Biochemist: This site on an SCP2 domain-containing protein from Actinomycetota mixes hydrophobic side chains with lysines and arginines. How does a 65-residue minibinder cover the greasy part while accommodating all that positive charge?

The target is: MSNPDSRTAVETALKHLLEQVPALKPLKLIAAAEVHGGRDTQLVRIEMPGPKVTKELAPDARVTLDIRRDVLNDLVDADIQSWVRAWNTGRFKATGVDQYLKLIGQVVGKTAERARQHQGAKYKH

The starting binder is: MSEIEEYYEEFLELMSENPLSRDETYDIYSYFYTLFKNELKETDDERAKELFKKFKEMFEEFLKQ

Predicted starting complex, target first:
């Protein structure tokens, strides 16, 4: 089984997440992703908006995502509820400037709550 | 509660936290400015317009410093 490289997996996951959370699209942010697979760590720079995702160091990152590659693979095409569950159960870690972390969490959380209410209405048939 | 009212309360809460750098503060103001502008395209609500005016006054005051 062949997986995309970590840059591509991060880019795909992020674009998919931003389509589900459009309120985050205008956020100006430099972030880093450290993707851990077995013996190595792949480093990915994320520039928002765009996003622009590259295999670069991000010493200017305000937020750093620490995530195992297998978790990233599970989340690449996941809905927002899966992202929230993974965060709440500690499957990945985010560190950095507290205000950015709080802002992202609030926006994602509100969006996930609204999506859950919509899904609940759909399932009551 | 309107989306703008929720965003306004979130903005106030974030800005009450530990100090940010000037660049980070500007970026947060710019983000919320964009959110407010987008929501006002969807509403004629007078309360929303009032909150946006208050937000712009805070942003203008920040820019003077």
């Amino acid at each position: 089984m062949s997986n995309p490289d970590s840059r591509t997996a991060v880019e795909t996951a992020l674009k998919h997440l931003l389509e589900q959370v459009p309120a985050l699209k205008p956020l100006k942010l430099i972030a880093a992703a450290e993707v851990h697979g077995g013996r190595d760590t792949q480093l990915v720079r994320i520039e928002m908006p765009g996003p622009k995702v590259t295999k670069e160091l991000a010493p200017d990152a305000r937020v750093t995502l620490d995530i195992r590659r297998d978790v990233l693979n599970d989340l690449v095409d996941a809905d927002i509820q899966s992202w929230v569950r993974a965060w709440n159960t500690g499957r990945f870690k985010a560190t950095g400037v507290d205000q950015y972390l709080k802002l992202i969490g609030q926006v994602v959380g509100k969006t996930a709550e609204r999506a859950r209410q919509h899904q609940g209405a759909k399932y009551k048939h | 509660m309107s989306e703008i009212e929720e965003y306004y309360e979130e903005f106030l809460e974030l800005m009450s936290e530990n100090p940010l750098s000037r660049d980070e503060t500007y970026d947060i103001y710019s983000y919320f400015y964009t959110l407010f502008k987008n929501e006002l395209k969807e509403t004629d609500d007078e309360r929303a317009k009032e909150l946006f005016k208050k937000f712009k006054e805070m942003f203008e005051e920040f820019l003077k410093q």

Structural biologist: It lays two helices and their connecting loop across the site, offering both nonpolar and acidic side chains. All structures and binding effects here are predictions, with no binder made or tested. Each variant is compared with the parent sequence, the best design up to that point.

Biochemist: In the binder's second helix, L35 rests against target A23. What does L35V do?

Structural biologist: Predicted affinity is essentially unchanged, so the parent sequence stays. The shorter valine makes no consistent contact with the target, which suggests that leucine's contact contributes little.

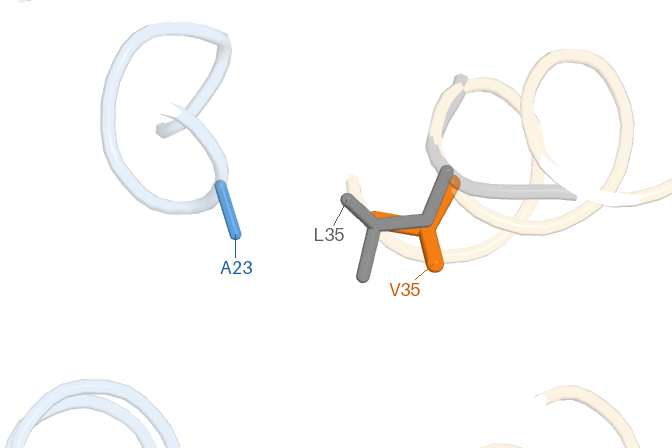
L35V beside target A23, with the old side chain in gray, the new one in orange and target residues in blue. Dashes in these pictures mark polar contacts in a single prediction; the text goes by what most predictions agree on, which may be fewer bonds.

Biochemist: F32, on the same helix, leans on target L103. What about F32M?

Structural biologist: The two are level by the score, and F32 stays. Methionine only grazes L103, while binder Y7 gains contact with target K110 and binder E39 pairs with target R114. Those gains may offset the looser fit.

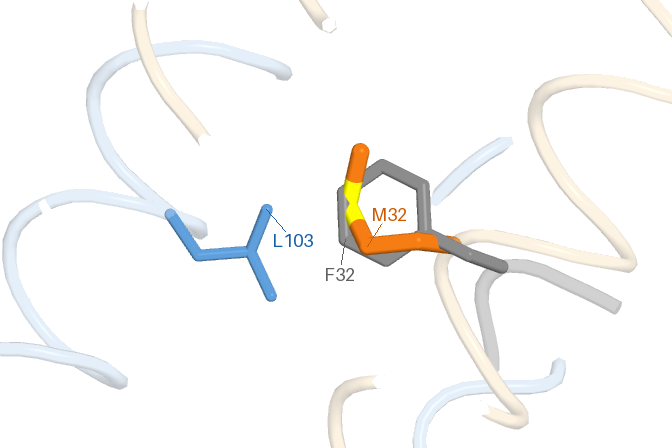
F32M beside target L103.

Biochemist: E24S+F32Q+L35A changes both those positions, plus a glutamate that forms a salt bridge with target R62.

Structural biologist: That variant underperforms in silico and is dropped. The model cannot place it reliably. Removing a charge and two hydrophobic side chains could cost grip along the helix, but no single substitution can be blamed.

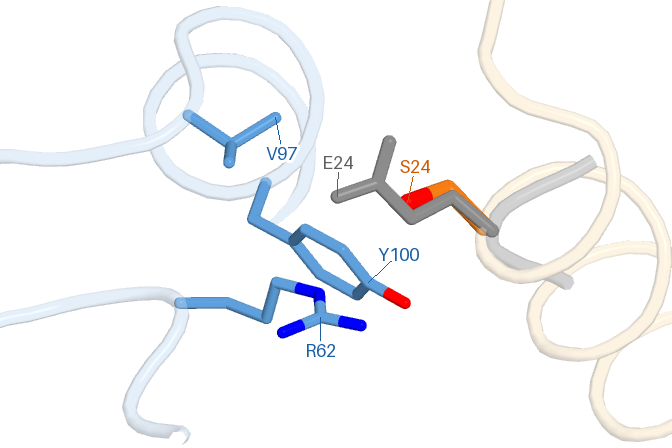
E24S, with the variant laid onto the parent's pose, near target R62, V97 and Y100.

Biochemist: Binder D27 lies against target K28. Does D27E matter?

Structural biologist: Predicted affinity holds steady, and D27 remains. The longer acid reaches target R62 for a salt bridge and hydrogen-bonds to target Y100, apparently trading its old contact for others of similar worth.

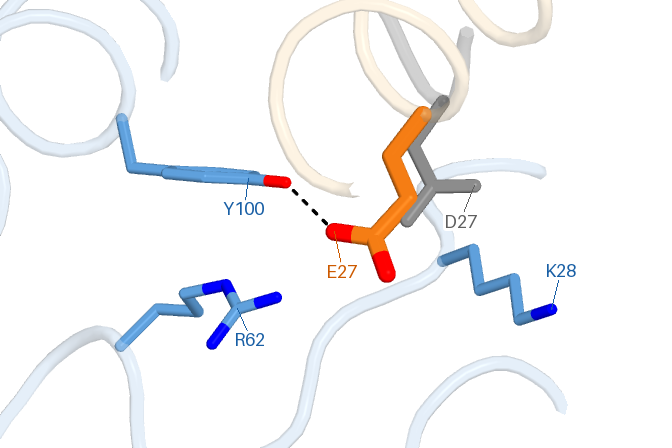
D27E among target K28, R62 and Y100.

Biochemist: In the binder's loop, L20 touches target Q99. How does L20T fare?

Structural biologist: It is less likely to bind, by the model, so leucine stays. No dependable arrangement of the complex emerges. Threonine is shorter and more polar, and may fail to cover Q99 or support the loop.

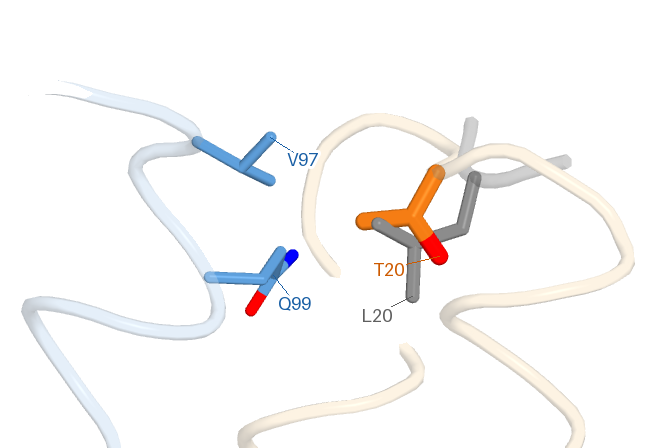
L20T near target V97 and Q99.

Biochemist: Consider E10Y+E24Q+Y31V. The glutamates pair with target K110 and R62, respectively. Y31 contacts target A23, P26, L27 and L103, and hydrogen-bonds to the A23 backbone.

Structural biologist: This combination is inferior by the score and is set aside. Its position on the target is uncertain. It gives up salt bridges, an aromatic ring and a hydroxyl together, and any of those losses could matter.

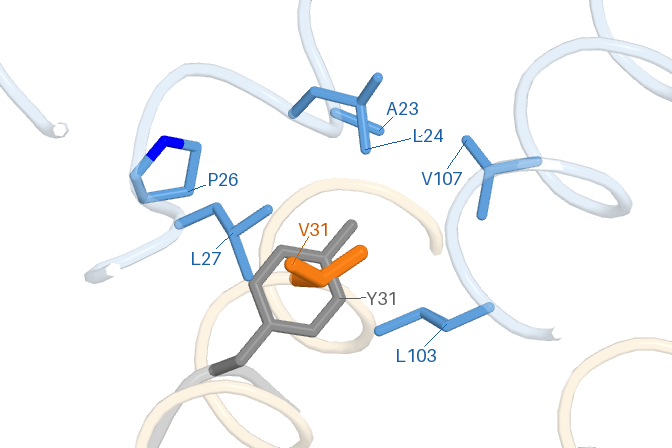
Y31V facing target A23, L24, P26, L27, L103 and V107.

Biochemist: What if the aspartate against target K28 becomes hydrophobic, with D27V?

Structural biologist: Predicted affinity decreases, and the parent sequence is kept. There is no trustworthy bound structure to inspect. Since glutamate is tolerated, I infer that a polar group suits the neighboring lysine, though valine's poor helix propensity could also contribute.

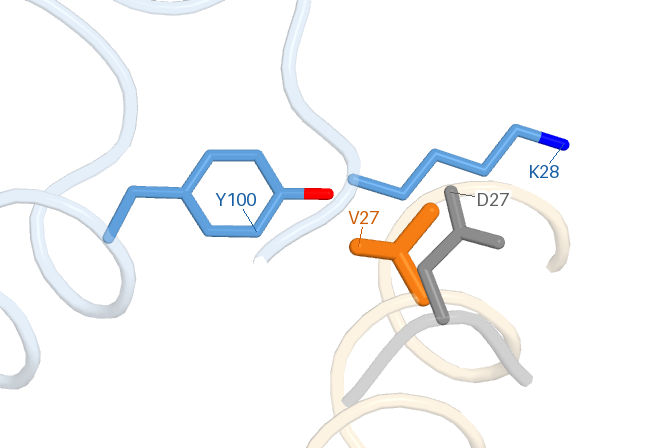
D27V near target K28 and Y100.

Biochemist: E24D shortens the acid that pairs with target R62. What happens?

Structural biologist: It is predicted to stabilize the complex and becomes the parent sequence. D24 keeps the salt bridge, and also nestles against target Y100 and hydrogen-bonds to it. Binder E17 gains packing against target K102. The shorter side chain probably holds its carboxylate where it can serve both R62 and Y100.

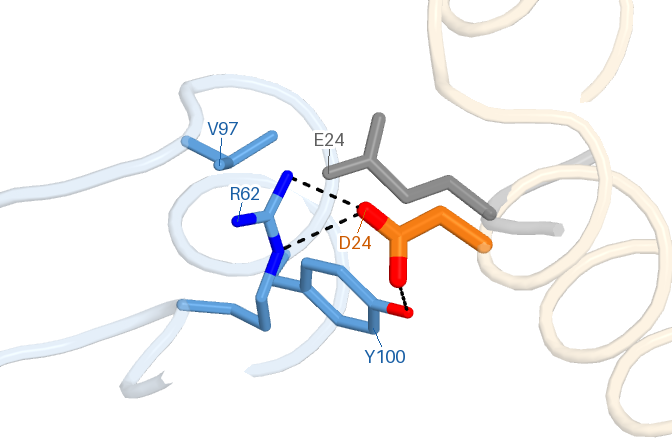
E24D with target R62, V97 and Y100.

Biochemist: In the binder's first helix, E3 now pairs with target K110 and R114. What does reversing its charge with E3R do?

Structural biologist: The variant performs about equally in silico and is not adopted. R3 lies against R114 despite their like charges, while binder E6 switches its salt bridge from K110 to R114. These exposed pairings seem readily rearranged.

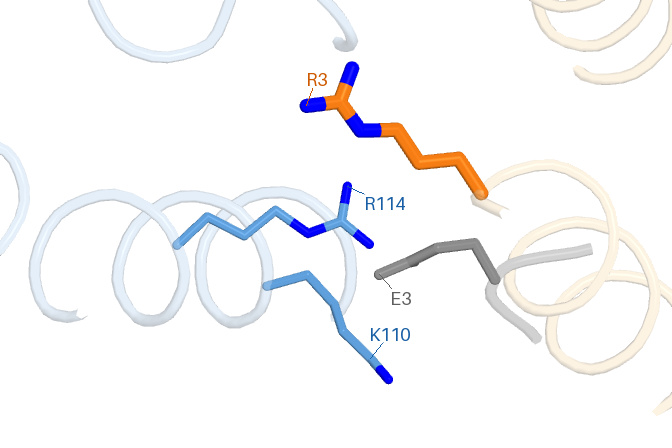
E3R near target K110 and R114.

Biochemist: F32Y adds a hydroxyl to the ring that meets target L103.

Structural biologist: By the model it is about as likely to bind, so phenylalanine stays. Tyrosine merely brushes target L103 and Q106. As with methionine, a looser contact seems tolerable here.

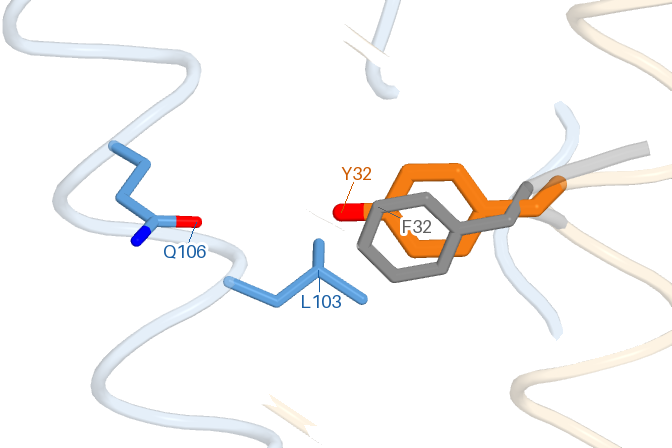
F32Y near target L103 and Q106.

Biochemist: In this parent sequence, L35 only skims target A23. What about L35I?

Structural biologist: Predicted affinity increases greatly, and I35 is carried forward. Isoleucine touches A23 just as lightly, so the contacts don't explain the gain. Branching near the backbone is not enough by itself, since valine made no difference earlier.

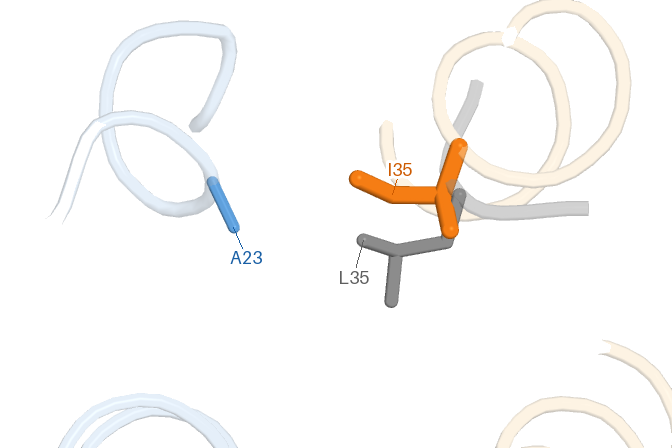
L35I beside target A23.

Biochemist: Take E6K+L14P+E17W. E6 pairs with target K110 and E17 with target K102, while L14 sits against target Q99, K102 and L103.

Structural biologist: It is far inferior by the score and is discarded. None of the new residues holds a lasting contact, and binder F11 now meets K102 and L103. Proline may disrupt the helix, and lysine brings positive charge to a basic surface, but their effects can't be separated from tryptophan's.

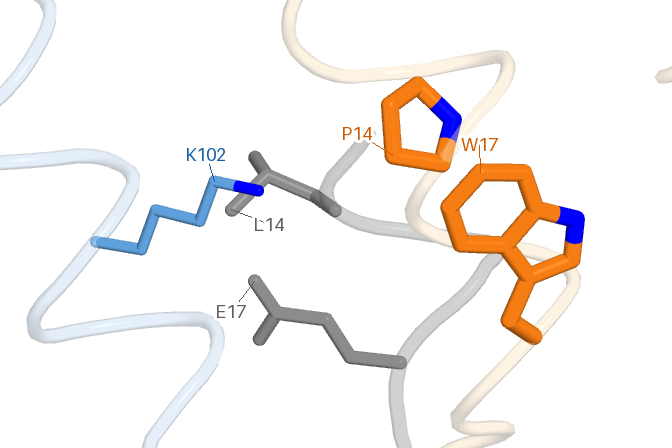
L14P and E17W near target K102, with the old binder laid onto the new pose.

Biochemist: L14F+S16K+D24E changes that same leucine, a serine with no regular target contact, and the aspartate linking target R62 and Y100.

Structural biologist: This is predicted to destabilize the complex severely, so the parent sequence stands. The model finds no convincing placement. Reverting D24 undoes an earlier gain, phenylalanine may crowd the interface, and lysine may be repelled, though none is isolated here.

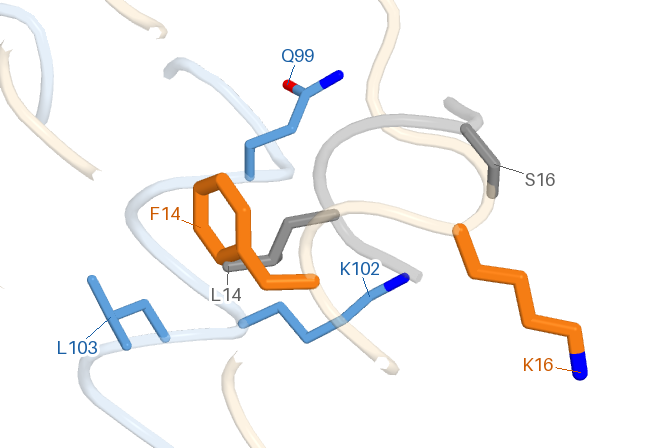
L14F and S16K near target Q99, K102 and L103.

Biochemist: And L14I alone, against target Q99, K102 and L103?

Structural biologist: Predicted affinity hardly moves, and L14 is retained. Isoleucine keeps those partners and adds target Q106, while binder I35 settles against target A23. An aliphatic side chain of the same size seems to do the same job.

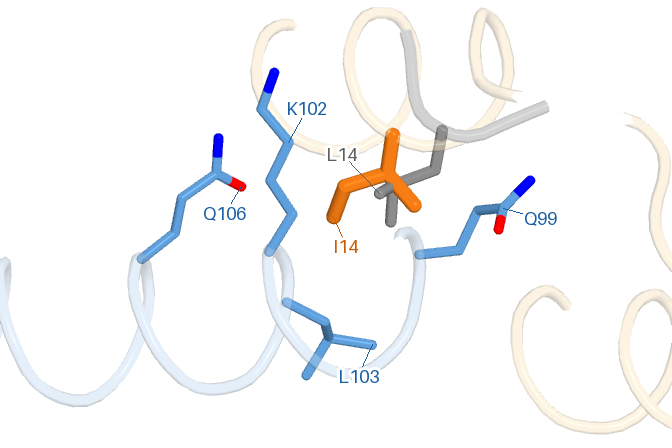
L14I among target Q99, K102, L103 and Q106.

Biochemist: Y31 hydrogen-bonds to the backbone of target A23 and covers target P26, L27 and L103. What does Y31T do?

Structural biologist: It underperforms badly in silico, and tyrosine stays. The binding geometry becomes uncertain. Threonine has a hydroxyl too, but is probably too short to reach that backbone or fill the hydrophobic space the ring occupies.

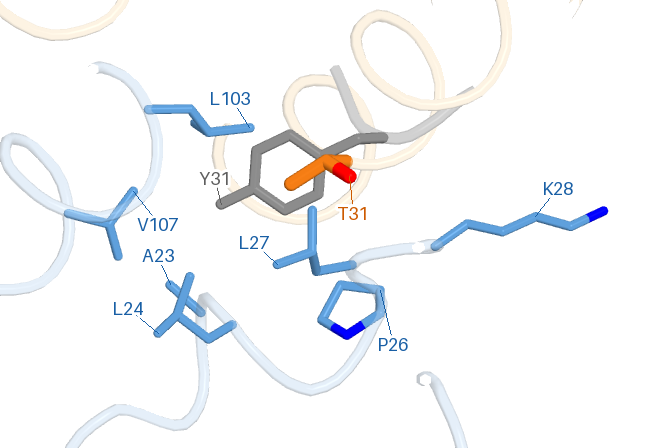
Y31T facing target A23, L24, P26, L27, K28, L103 and V107.

Biochemist: What about E3L+E10M+E61D? By now E3 just grazes target K110, E10 lies against target Q106, and E61, in the third helix, has no persistent target contact.

Structural biologist: This variant is much more likely to bind, by the model, and becomes the parent sequence. M10 stretches across target Q106, V107 and K110, and binder Y7 gains contact with V107. L3 only brushes target R114, and D61 stays off the interface. Added hydrophobic coverage around V107 is a plausible reason, but the credit belongs to the three substitutions together.

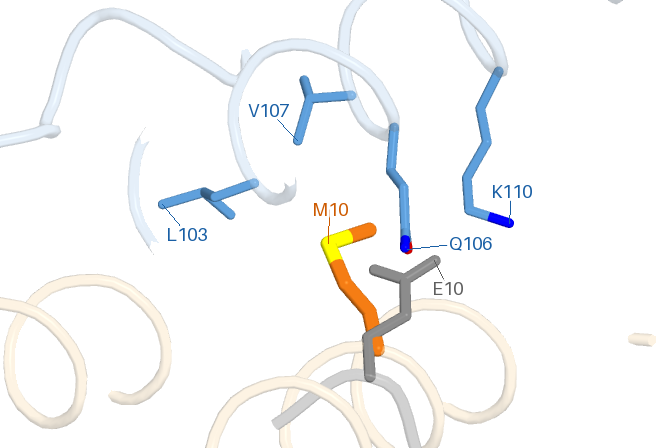
E10M among target L103, Q106, V107 and K110.

Biochemist: L14I+D27N+Y31T alters the leucine against target Q99, K102 and L103, the aspartate against target K28, and the tyrosine spanning target A23, P26, L27 and L103.

Structural biologist: Predicted affinity falls, and the variant is not kept. I14 preserves leucine's contacts, and N27 stays against K28 while hydrogen-bonding to target Y100. T31 touches L27 and hydrogen-bonds to the K28 backbone, but loses A23, P26 and L103. Given the earlier result for Y31T alone, the missing ring is the likeliest cause, although D27N may contribute.

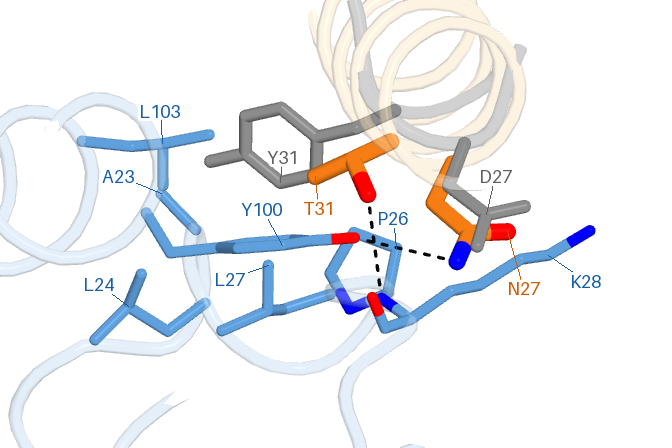
Y31T and D27N near target A23, L24, P26, L27, K28, Y100 and L103.

Biochemist: How does L14I fare by itself in this parent sequence, where the leucine still meets target Q99, K102 and L103?

Structural biologist: They tie by the score, so L14 stays. Isoleucine keeps the same partners, though binder E17 loses its packing against K102. That supports attributing the previous decline to the other substitutions.

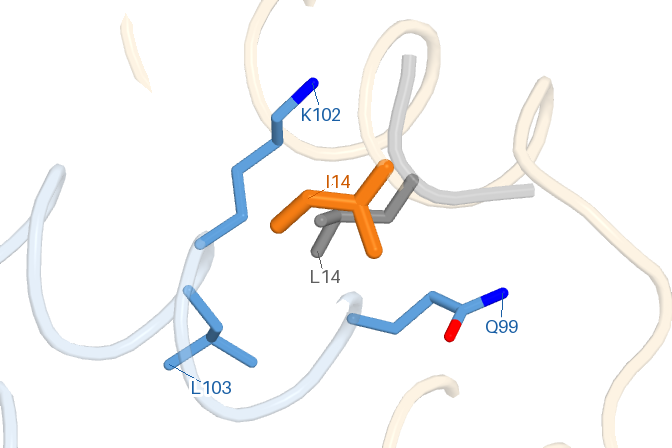
L14I beside target Q99, K102 and L103.

Biochemist: Which design comes out best overall?

Structural biologist: The one carrying E3L+E10M+E24D+L35I+E61D. It is far superior to the start by the score, and its interface is predicted with confidence.

Its sequence is: MSLIEEYYEMFLELMSENPLSRDDTYDIYSYFYTIFKNELKETDDERAKELFKKFKEMFEDFLKQ

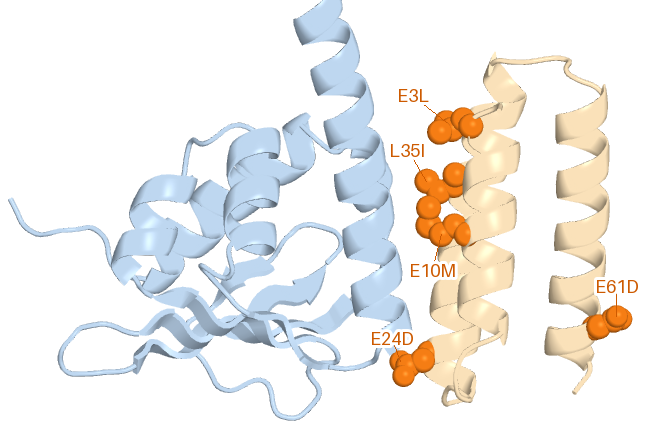
The whole final complex, with the target in pale blue, the binder in pale orange and side chains that differ from the start as orange spheres.

Biochemist: So what does this target want from a binder?

Structural biologist: The predictions favor a hydrophobic center with acids around it. At the center, binder Y31 supplies a ring for target P26, L27 and L103, and a hydroxyl for the target A23 backbone. Binder position 14 takes leucine or isoleucine against target Q99, K102 and L103, and L20 covers Q99. Position 32 accepts phenylalanine, methionine or tyrosine. Isoleucine is favored at 35 for reasons that remain unclear, and M10 with Y7 covers target V107, though methionine's benefit is not isolated.

Around the edge, they favor aspartate at binder position 24, linking target R62 and Y100, and an acid at 27. Binder E6 and E17 pair with target K110 and K102, while position 3 tolerates a charge reversal. They disfavor a small side chain at 31, threonine at 20 and valine at 27. Proline or phenylalanine at 14 also warrants caution, although each appears only alongside other substitutions.